Shaping a nanobody against the Fe-S cluster assembly protein HesB

The nanobody in this design run covers a patch of HesB, an Fe-S cluster assembly protein from Paenibacillus, where a stretch of helix lies beside several strands. The helix presents a glutamate and a tryptophan side by side, while the strands add an arginine, an aspartate and some hydrophobic side chains. Everything said here about structures and binding outcomes comes from computational prediction, not from measurement.

Target sequence: MKLEVTERAVACLQGEWGFEPGEFIRVYARYAGGGAEPYVLGIQKERPRGDGRQESTVAGGMTFFIEEGDMWFVQDKKVTIDATGPDIQFVLE

Starting nanobody: QVQLVESGGGLVQAEGSLRLSCLVSGDDVGLNVAGWYRQAPGKQREFVARIHSNGRIKYADSVRGRFTISKDNSKKTLYLQMGSLQPEDTAVYYCRLLDGIPYWGQGTQVTVSS

Residues are numbered sequentially along each chain, without an antibody numbering scheme. Each step mutates the nanobody and is compared with the running best, which at first is the starting design.

The first step is R50K, in CDR2. The arginine lies against target E16, forms a salt bridge with it and hydrogen bonds to the backbone of target G15. The modelled interface deteriorates, so arginine stays. Lysine keeps the bond to G15 but loses its hold on E16, and binder W104 no longer rests on target P86. Positive charge alone seems insufficient here, perhaps because lysine lacks arginine's broad, flat array of hydrogen bond donors.

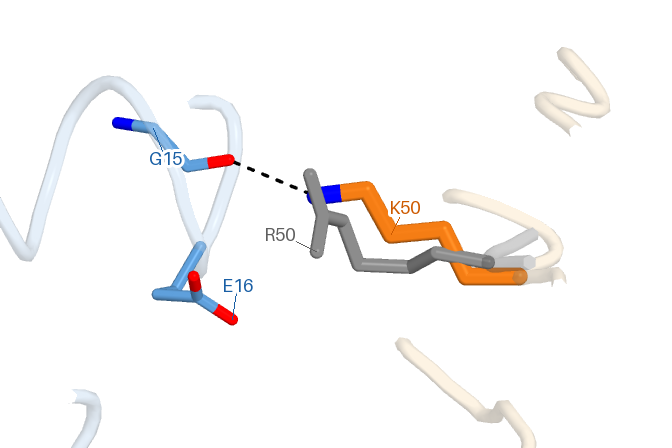
R50K beside target G15 and E16, with the old side chain in gray, the new one in orange and target residues in blue. Each close-up shows one of several predicted models, with close polar atoms joined by dashes; the description keeps to bonds found in a majority of the models.

Next comes G100S, in CDR3, where the glycine makes a backbone-to-backbone hydrogen bond with I43 on a target strand. The modelled interface deteriorates sharply, and the mutation is dropped. The variant cannot be placed reliably on the target. Reaching the strand may require a close approach, or a backbone shape, that glycine allows and serine does not.

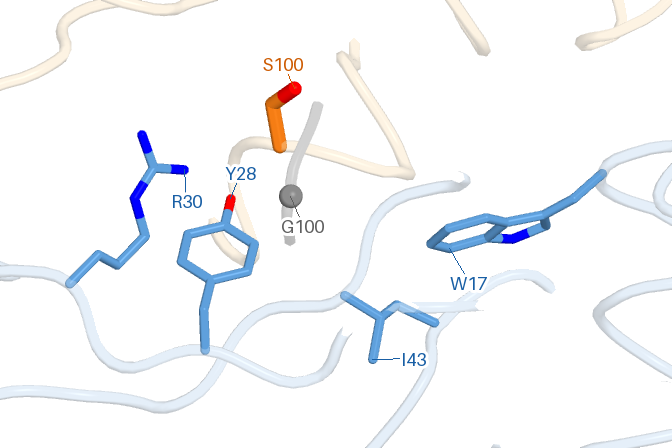
G100S with target W17, Y28, R30 and I43.

L98T changes a CDR3 leucine that nestles against E16 and W17 of the target helix. The result is a large deterioration of the modelled interface, and leucine is retained. No dependable binding arrangement emerges. Threonine is shorter and more polar, so it probably cannot cover the tryptophan as leucine does.

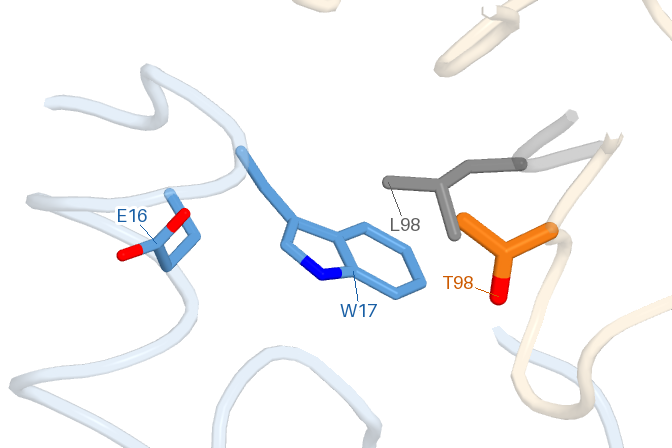
L98T next to target E16 and W17.

Further along CDR3, P102K replaces a proline that rests on target D87. The modelled interface deteriorates badly, leaving the running best as it was. A lysine near an aspartate might promise a salt bridge, but the prediction settles on no trustworthy complex. The long, charged side chain may be hard to accommodate where binder R96 already pairs with that aspartate.

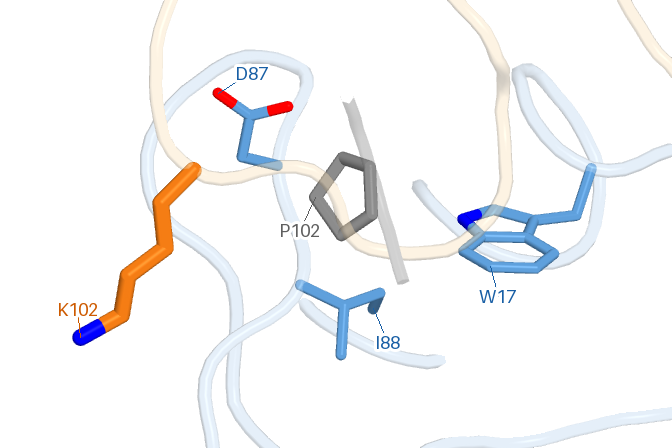
P102K, laid onto the earlier design's pose, with target W17, D87 and I88.

R50T/H52M/D99Q alters two loops together. Binder R50 holds target G15 and E16, binder H52 brushes the target from G15 to G18, and the backbone of binder D99 hydrogen bonds to target R30. The modelled interface deteriorates greatly, and none of these mutations is kept. The nanobody's placement becomes uncertain. Losing the arginine is a plausible cause, although its effect cannot be separated from the others.

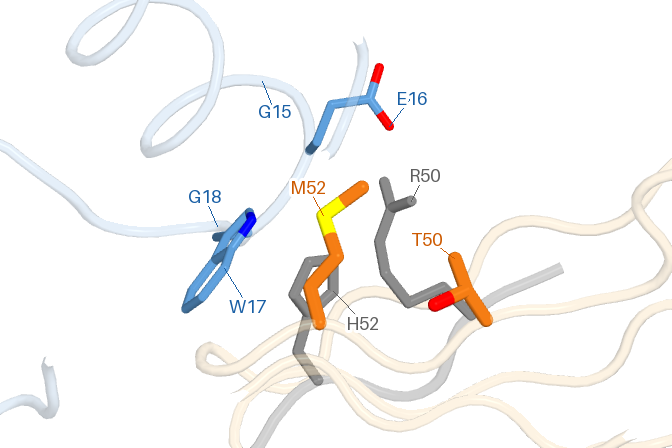
H52M and R50T with target G15, E16, W17 and G18.

A34V enlarges a CDR1 alanine that has no consistent contact with the target. The modelled interface improves, and this variant becomes the running best. Valine makes no consistent contact either, but binder I101 in CDR3 now leans on target R30. The effect is presumably indirect, with the extra bulk perhaps adjusting how the nanobody supports its loops.

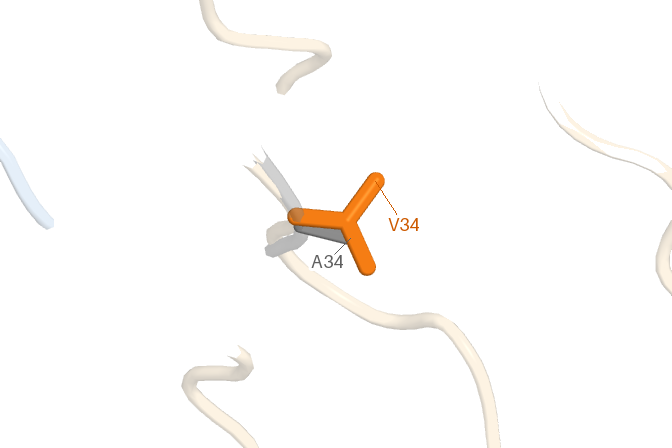
A34V, with no target residue close enough to be drawn.

Back in CDR2, H52Y replaces the histidine that only grazes target G15 through G18. Here the modelled interface improves, so H52Y joins A34V in the running best. Tyrosine lies against target W17 and G18 and hydrogen bonds to the G15 backbone. Its larger ring appears to cover the end of the helix well enough to outweigh losses elsewhere: binder R56 gives up a salt bridge with target E20, and binder I101 leaves target R30.

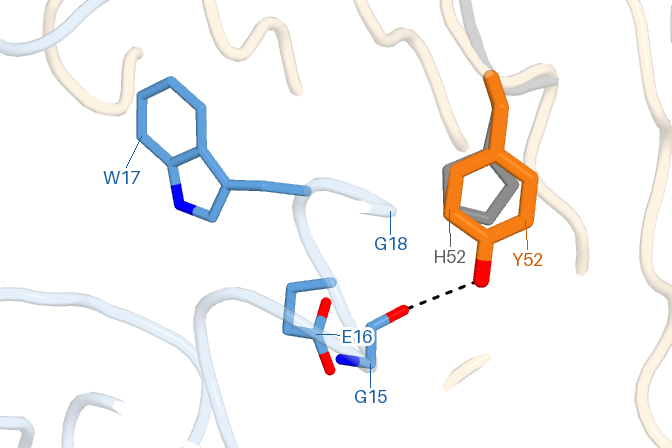
H52Y alongside target G15, E16, W17 and G18.

V33T puts a hydroxyl in place of a methyl group on a CDR1 valine that lightly touches target E16 and W17. The modelled interface deteriorates steeply, and valine stays. No convincing complex is predicted. Because the two side chains are so alike in shape, the likely problem is added polarity beside the tryptophan.

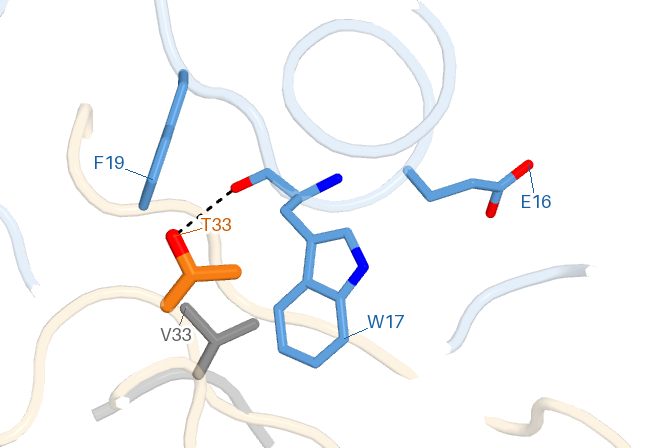
V33T near target E16, W17 and F19.

One position earlier, N32D changes an asparagine that makes no lasting contact with the target. A severe deterioration of the modelled interface follows, and the mutation is discarded. The variant has no reliable placement, and direct contacts do not explain why. The new negative charge might disturb CDR1 or be unwelcome near the target's acidic residues.

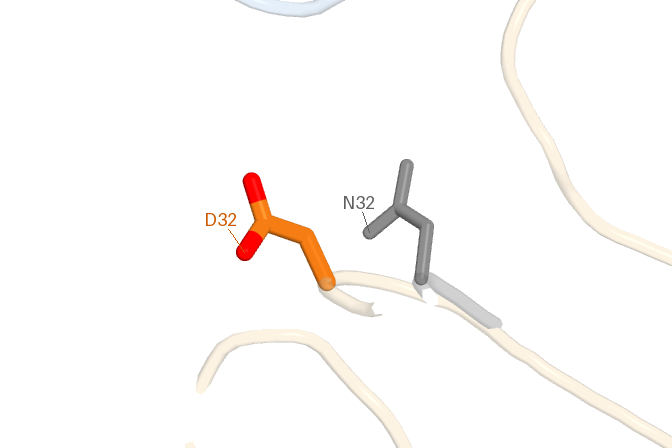
N32D, with no target residue near enough to appear.

R50K/D99E/P102N combines mutations at the arginine that grips target G15 and E16, the aspartate whose backbone bonds to target R30, and the proline that sits on target D87. The modelled interface deteriorates by a wide margin, and all three are set aside. Yet lysine bonds to the G15 and E16 backbones and forms the E16 salt bridge, glutamate keeps the backbone bond to R30, and asparagine stays on D87 while bonding to the backbone of target I88. Some packing is lost, of binder position 50 on target E16 and of binder W104 on target P86, but the contacts hardly account for so large a decline.

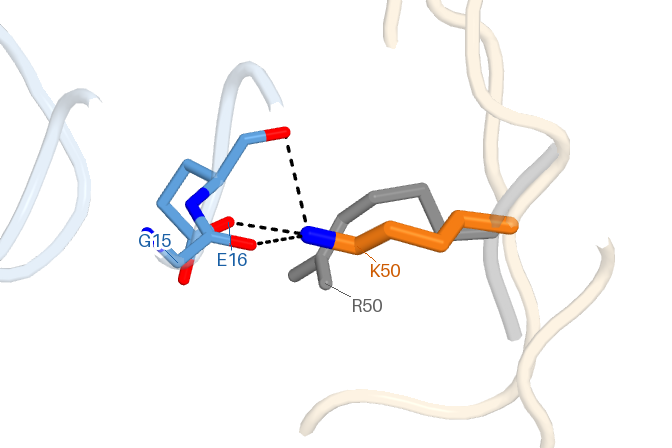
R50K with target G15 and E16.

D28G removes a CDR1 side chain that just reaches target R30. The modelled interface is essentially unchanged, and the running best keeps its aspartate. Glycine is in similarly faint contact with R30, while binder I101 regains its packing on that arginine and binder P102 loses its packing on target D87. The aspartate's charge seems to contribute little.

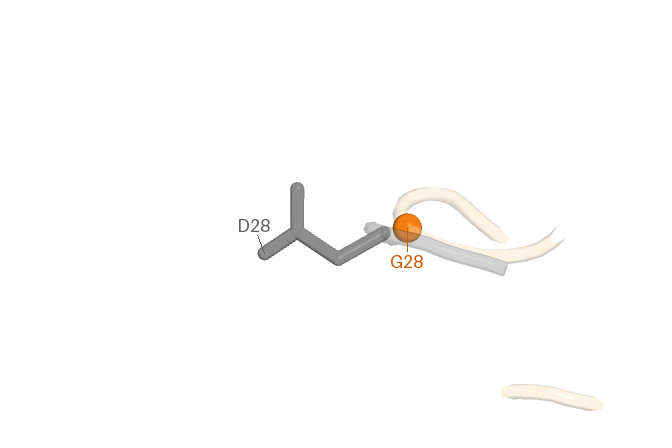
D28G, with no target residue within drawing distance.

G30S/V33I/P102A changes a CDR1 glycine with no regular target contact, the valine that skims target E16 and W17, and the proline resting on target D87. The modelled interface improves, and all three mutations enter the running best. Serine still has no regular contact, isoleucine settles against target W17, and alanine only brushes D87. Better hydrophobic cover of the tryptophan would fit the V33T result, but no single mutation can take the credit. Proline, at least, is not required at binder position 102.

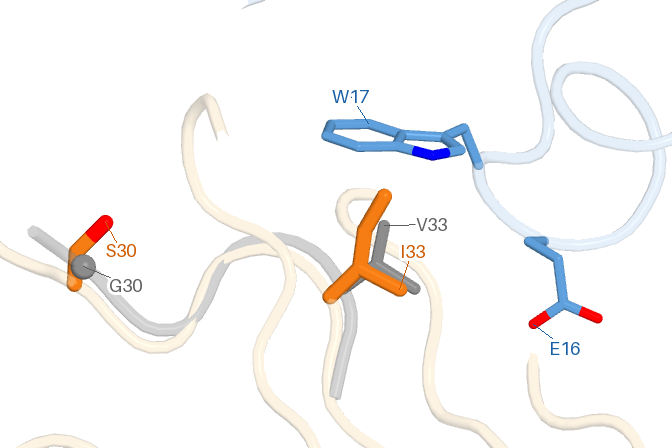
V33I and G30S with target E16 and W17.

L98W puts a large aromatic side chain in place of the leucine lying against target E16 and W17. The modelled interface deteriorates heavily, so leucine remains. The new tryptophan packs only against W17, binder R96 loses its salt bridge to E16, and binder W104 comes off target P86. The bulk probably displaces its neighbors. Together with L98T, this suggests a space suited to a medium-sized hydrophobic residue.

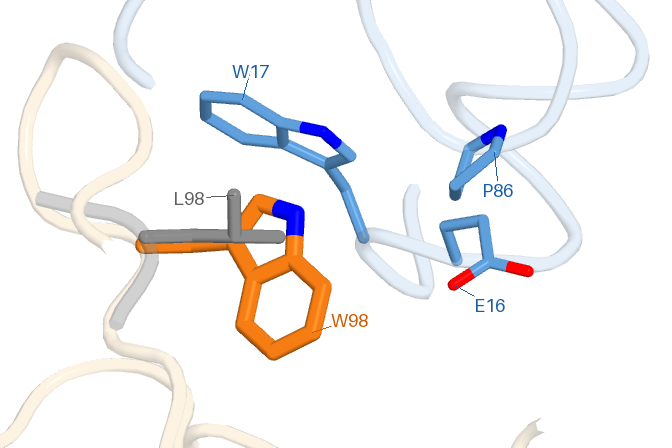
L98W among target E16, W17 and P86.

R96E reverses the charge of a CDR3 arginine that forms salt bridges with target E16 and D87, and also lies on target P86 and bonds to its backbone. The modelled interface deteriorates drastically, and the arginine is kept. The prediction finds no credible way to seat this variant. A glutamate between two acidic side chains would be expected to turn attraction into repulsion.

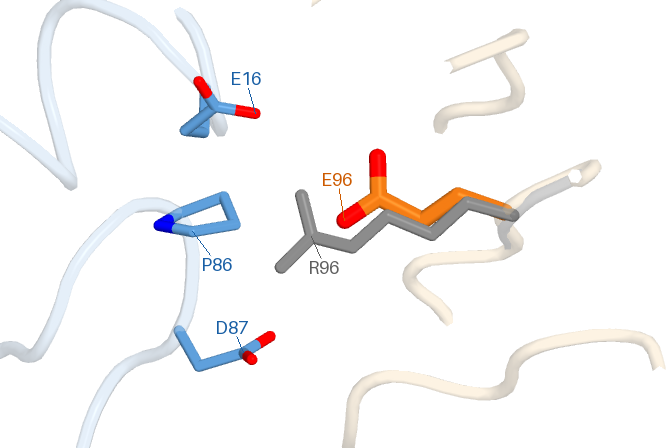
R96E, laid onto the earlier design's pose, with target E16, P86 and D87.

D28R reverses a charge in the other direction, at the CDR1 aspartate in glancing contact with target R30. The modelled interface holds about level, and the mutation is not carried forward. The new arginine merely grazes target Y31. With aspartate, glycine and arginine faring alike, this position appears to lie at the fringe of the interface.

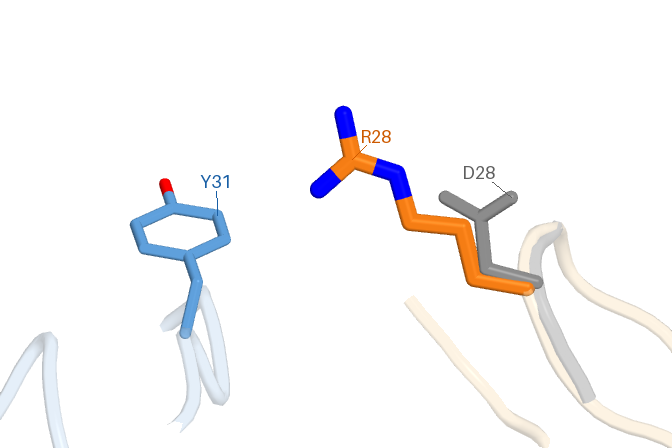
D28R near target Y31.

Y52F removes the hydroxyl from the tyrosine that covers target W17 and G18 and bonds to the G15 backbone. There is no real change in the modelled interface, and tyrosine stays. Phenylalanine loses the hydrogen bond but preserves the packing. The earlier gain from H52Y therefore probably owes more to the ring than to the hydroxyl.

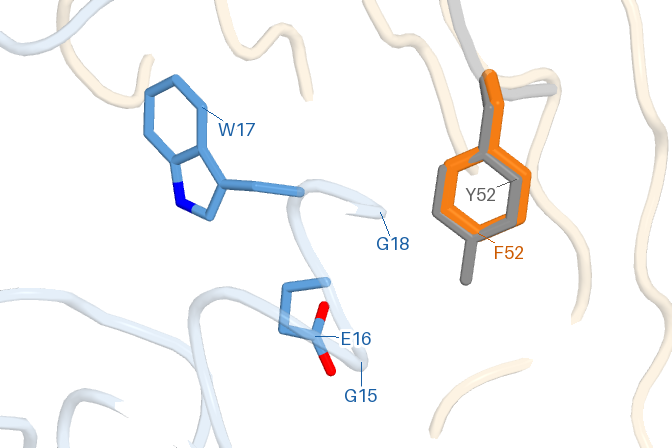
Y52F with target G15, E16, W17 and G18.

R50Y replaces the arginine that, in the running best, bonds to the backbones of target G15 and E16, lies against E16 and pairs with its charge. The modelled interface deteriorates, and the running best stands. Tyrosine still lies against E16 and hydrogen bonds to it, and binder Y37 gains contact with target P86. The salt bridge and backbone bonds are gone, however, and a neutral ring apparently cannot make up for them.

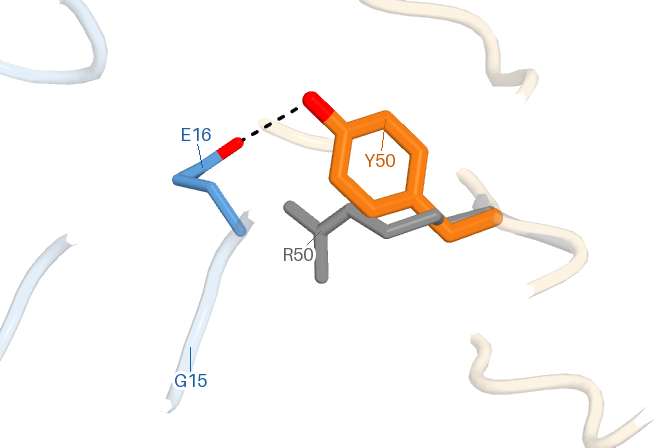
R50Y beside target G15 and E16.

The overall best design carries G30S/V33I/A34V/H52Y/P102A. Its modelled interface is greatly improved over the start and is predicted with confidence.

Final nanobody: QVQLVESGGGLVQAEGSLRLSCLVSGDDVSLNIVGWYRQAPGKQREFVARIYSNGRIKYADSVRGRFTISKDNSKKTLYLQMGSLQPEDTAVYYCRLLDGIAYWGQGTQVTVSS

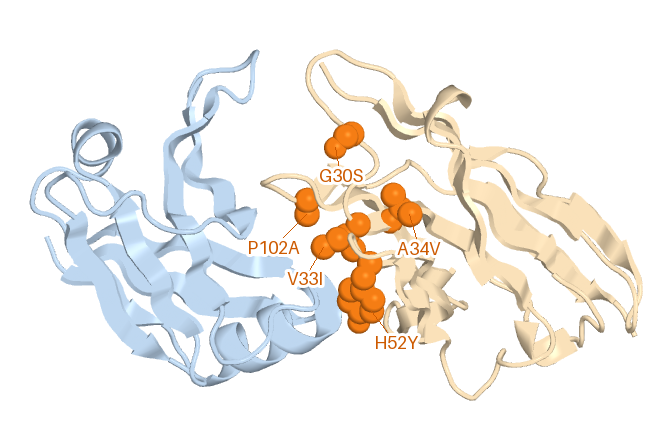
The whole final complex, with the target in pale blue, the binder in pale orange and the side chains that differ from the start as orange spheres.

Against this face of HesB, the predictions favor a binder that meets the acidic residues with arginine. Binder R50 engages target E16 and the adjoining helix backbone, while binder R96 spans target E16 and D87. The framework contributes too, with binder Y37 bonding to target E16, and binder W104 bonding to target D87 and resting on P86. Around target W17, they favor well-fitted hydrophobic side chains: leucine at binder position 98, tyrosine or phenylalanine at 52, and a nonpolar residue such as isoleucine at 33. Valine at binder position 34 seems to help indirectly.

Along the strands, the favored design keeps binder G100 for its backbone bond to target I43, and meets target R30 with binder I101, Y103 and the backbone of D99. Binder position 28 is permissive, and 102 accepts proline or, with the accompanying mutations, alanine. The predictions argue against replacing either key arginine, putting threonine at binder position 33 or 98, crowding 98 with tryptophan, and introducing serine at 100, aspartate at 32 or lysine at 102.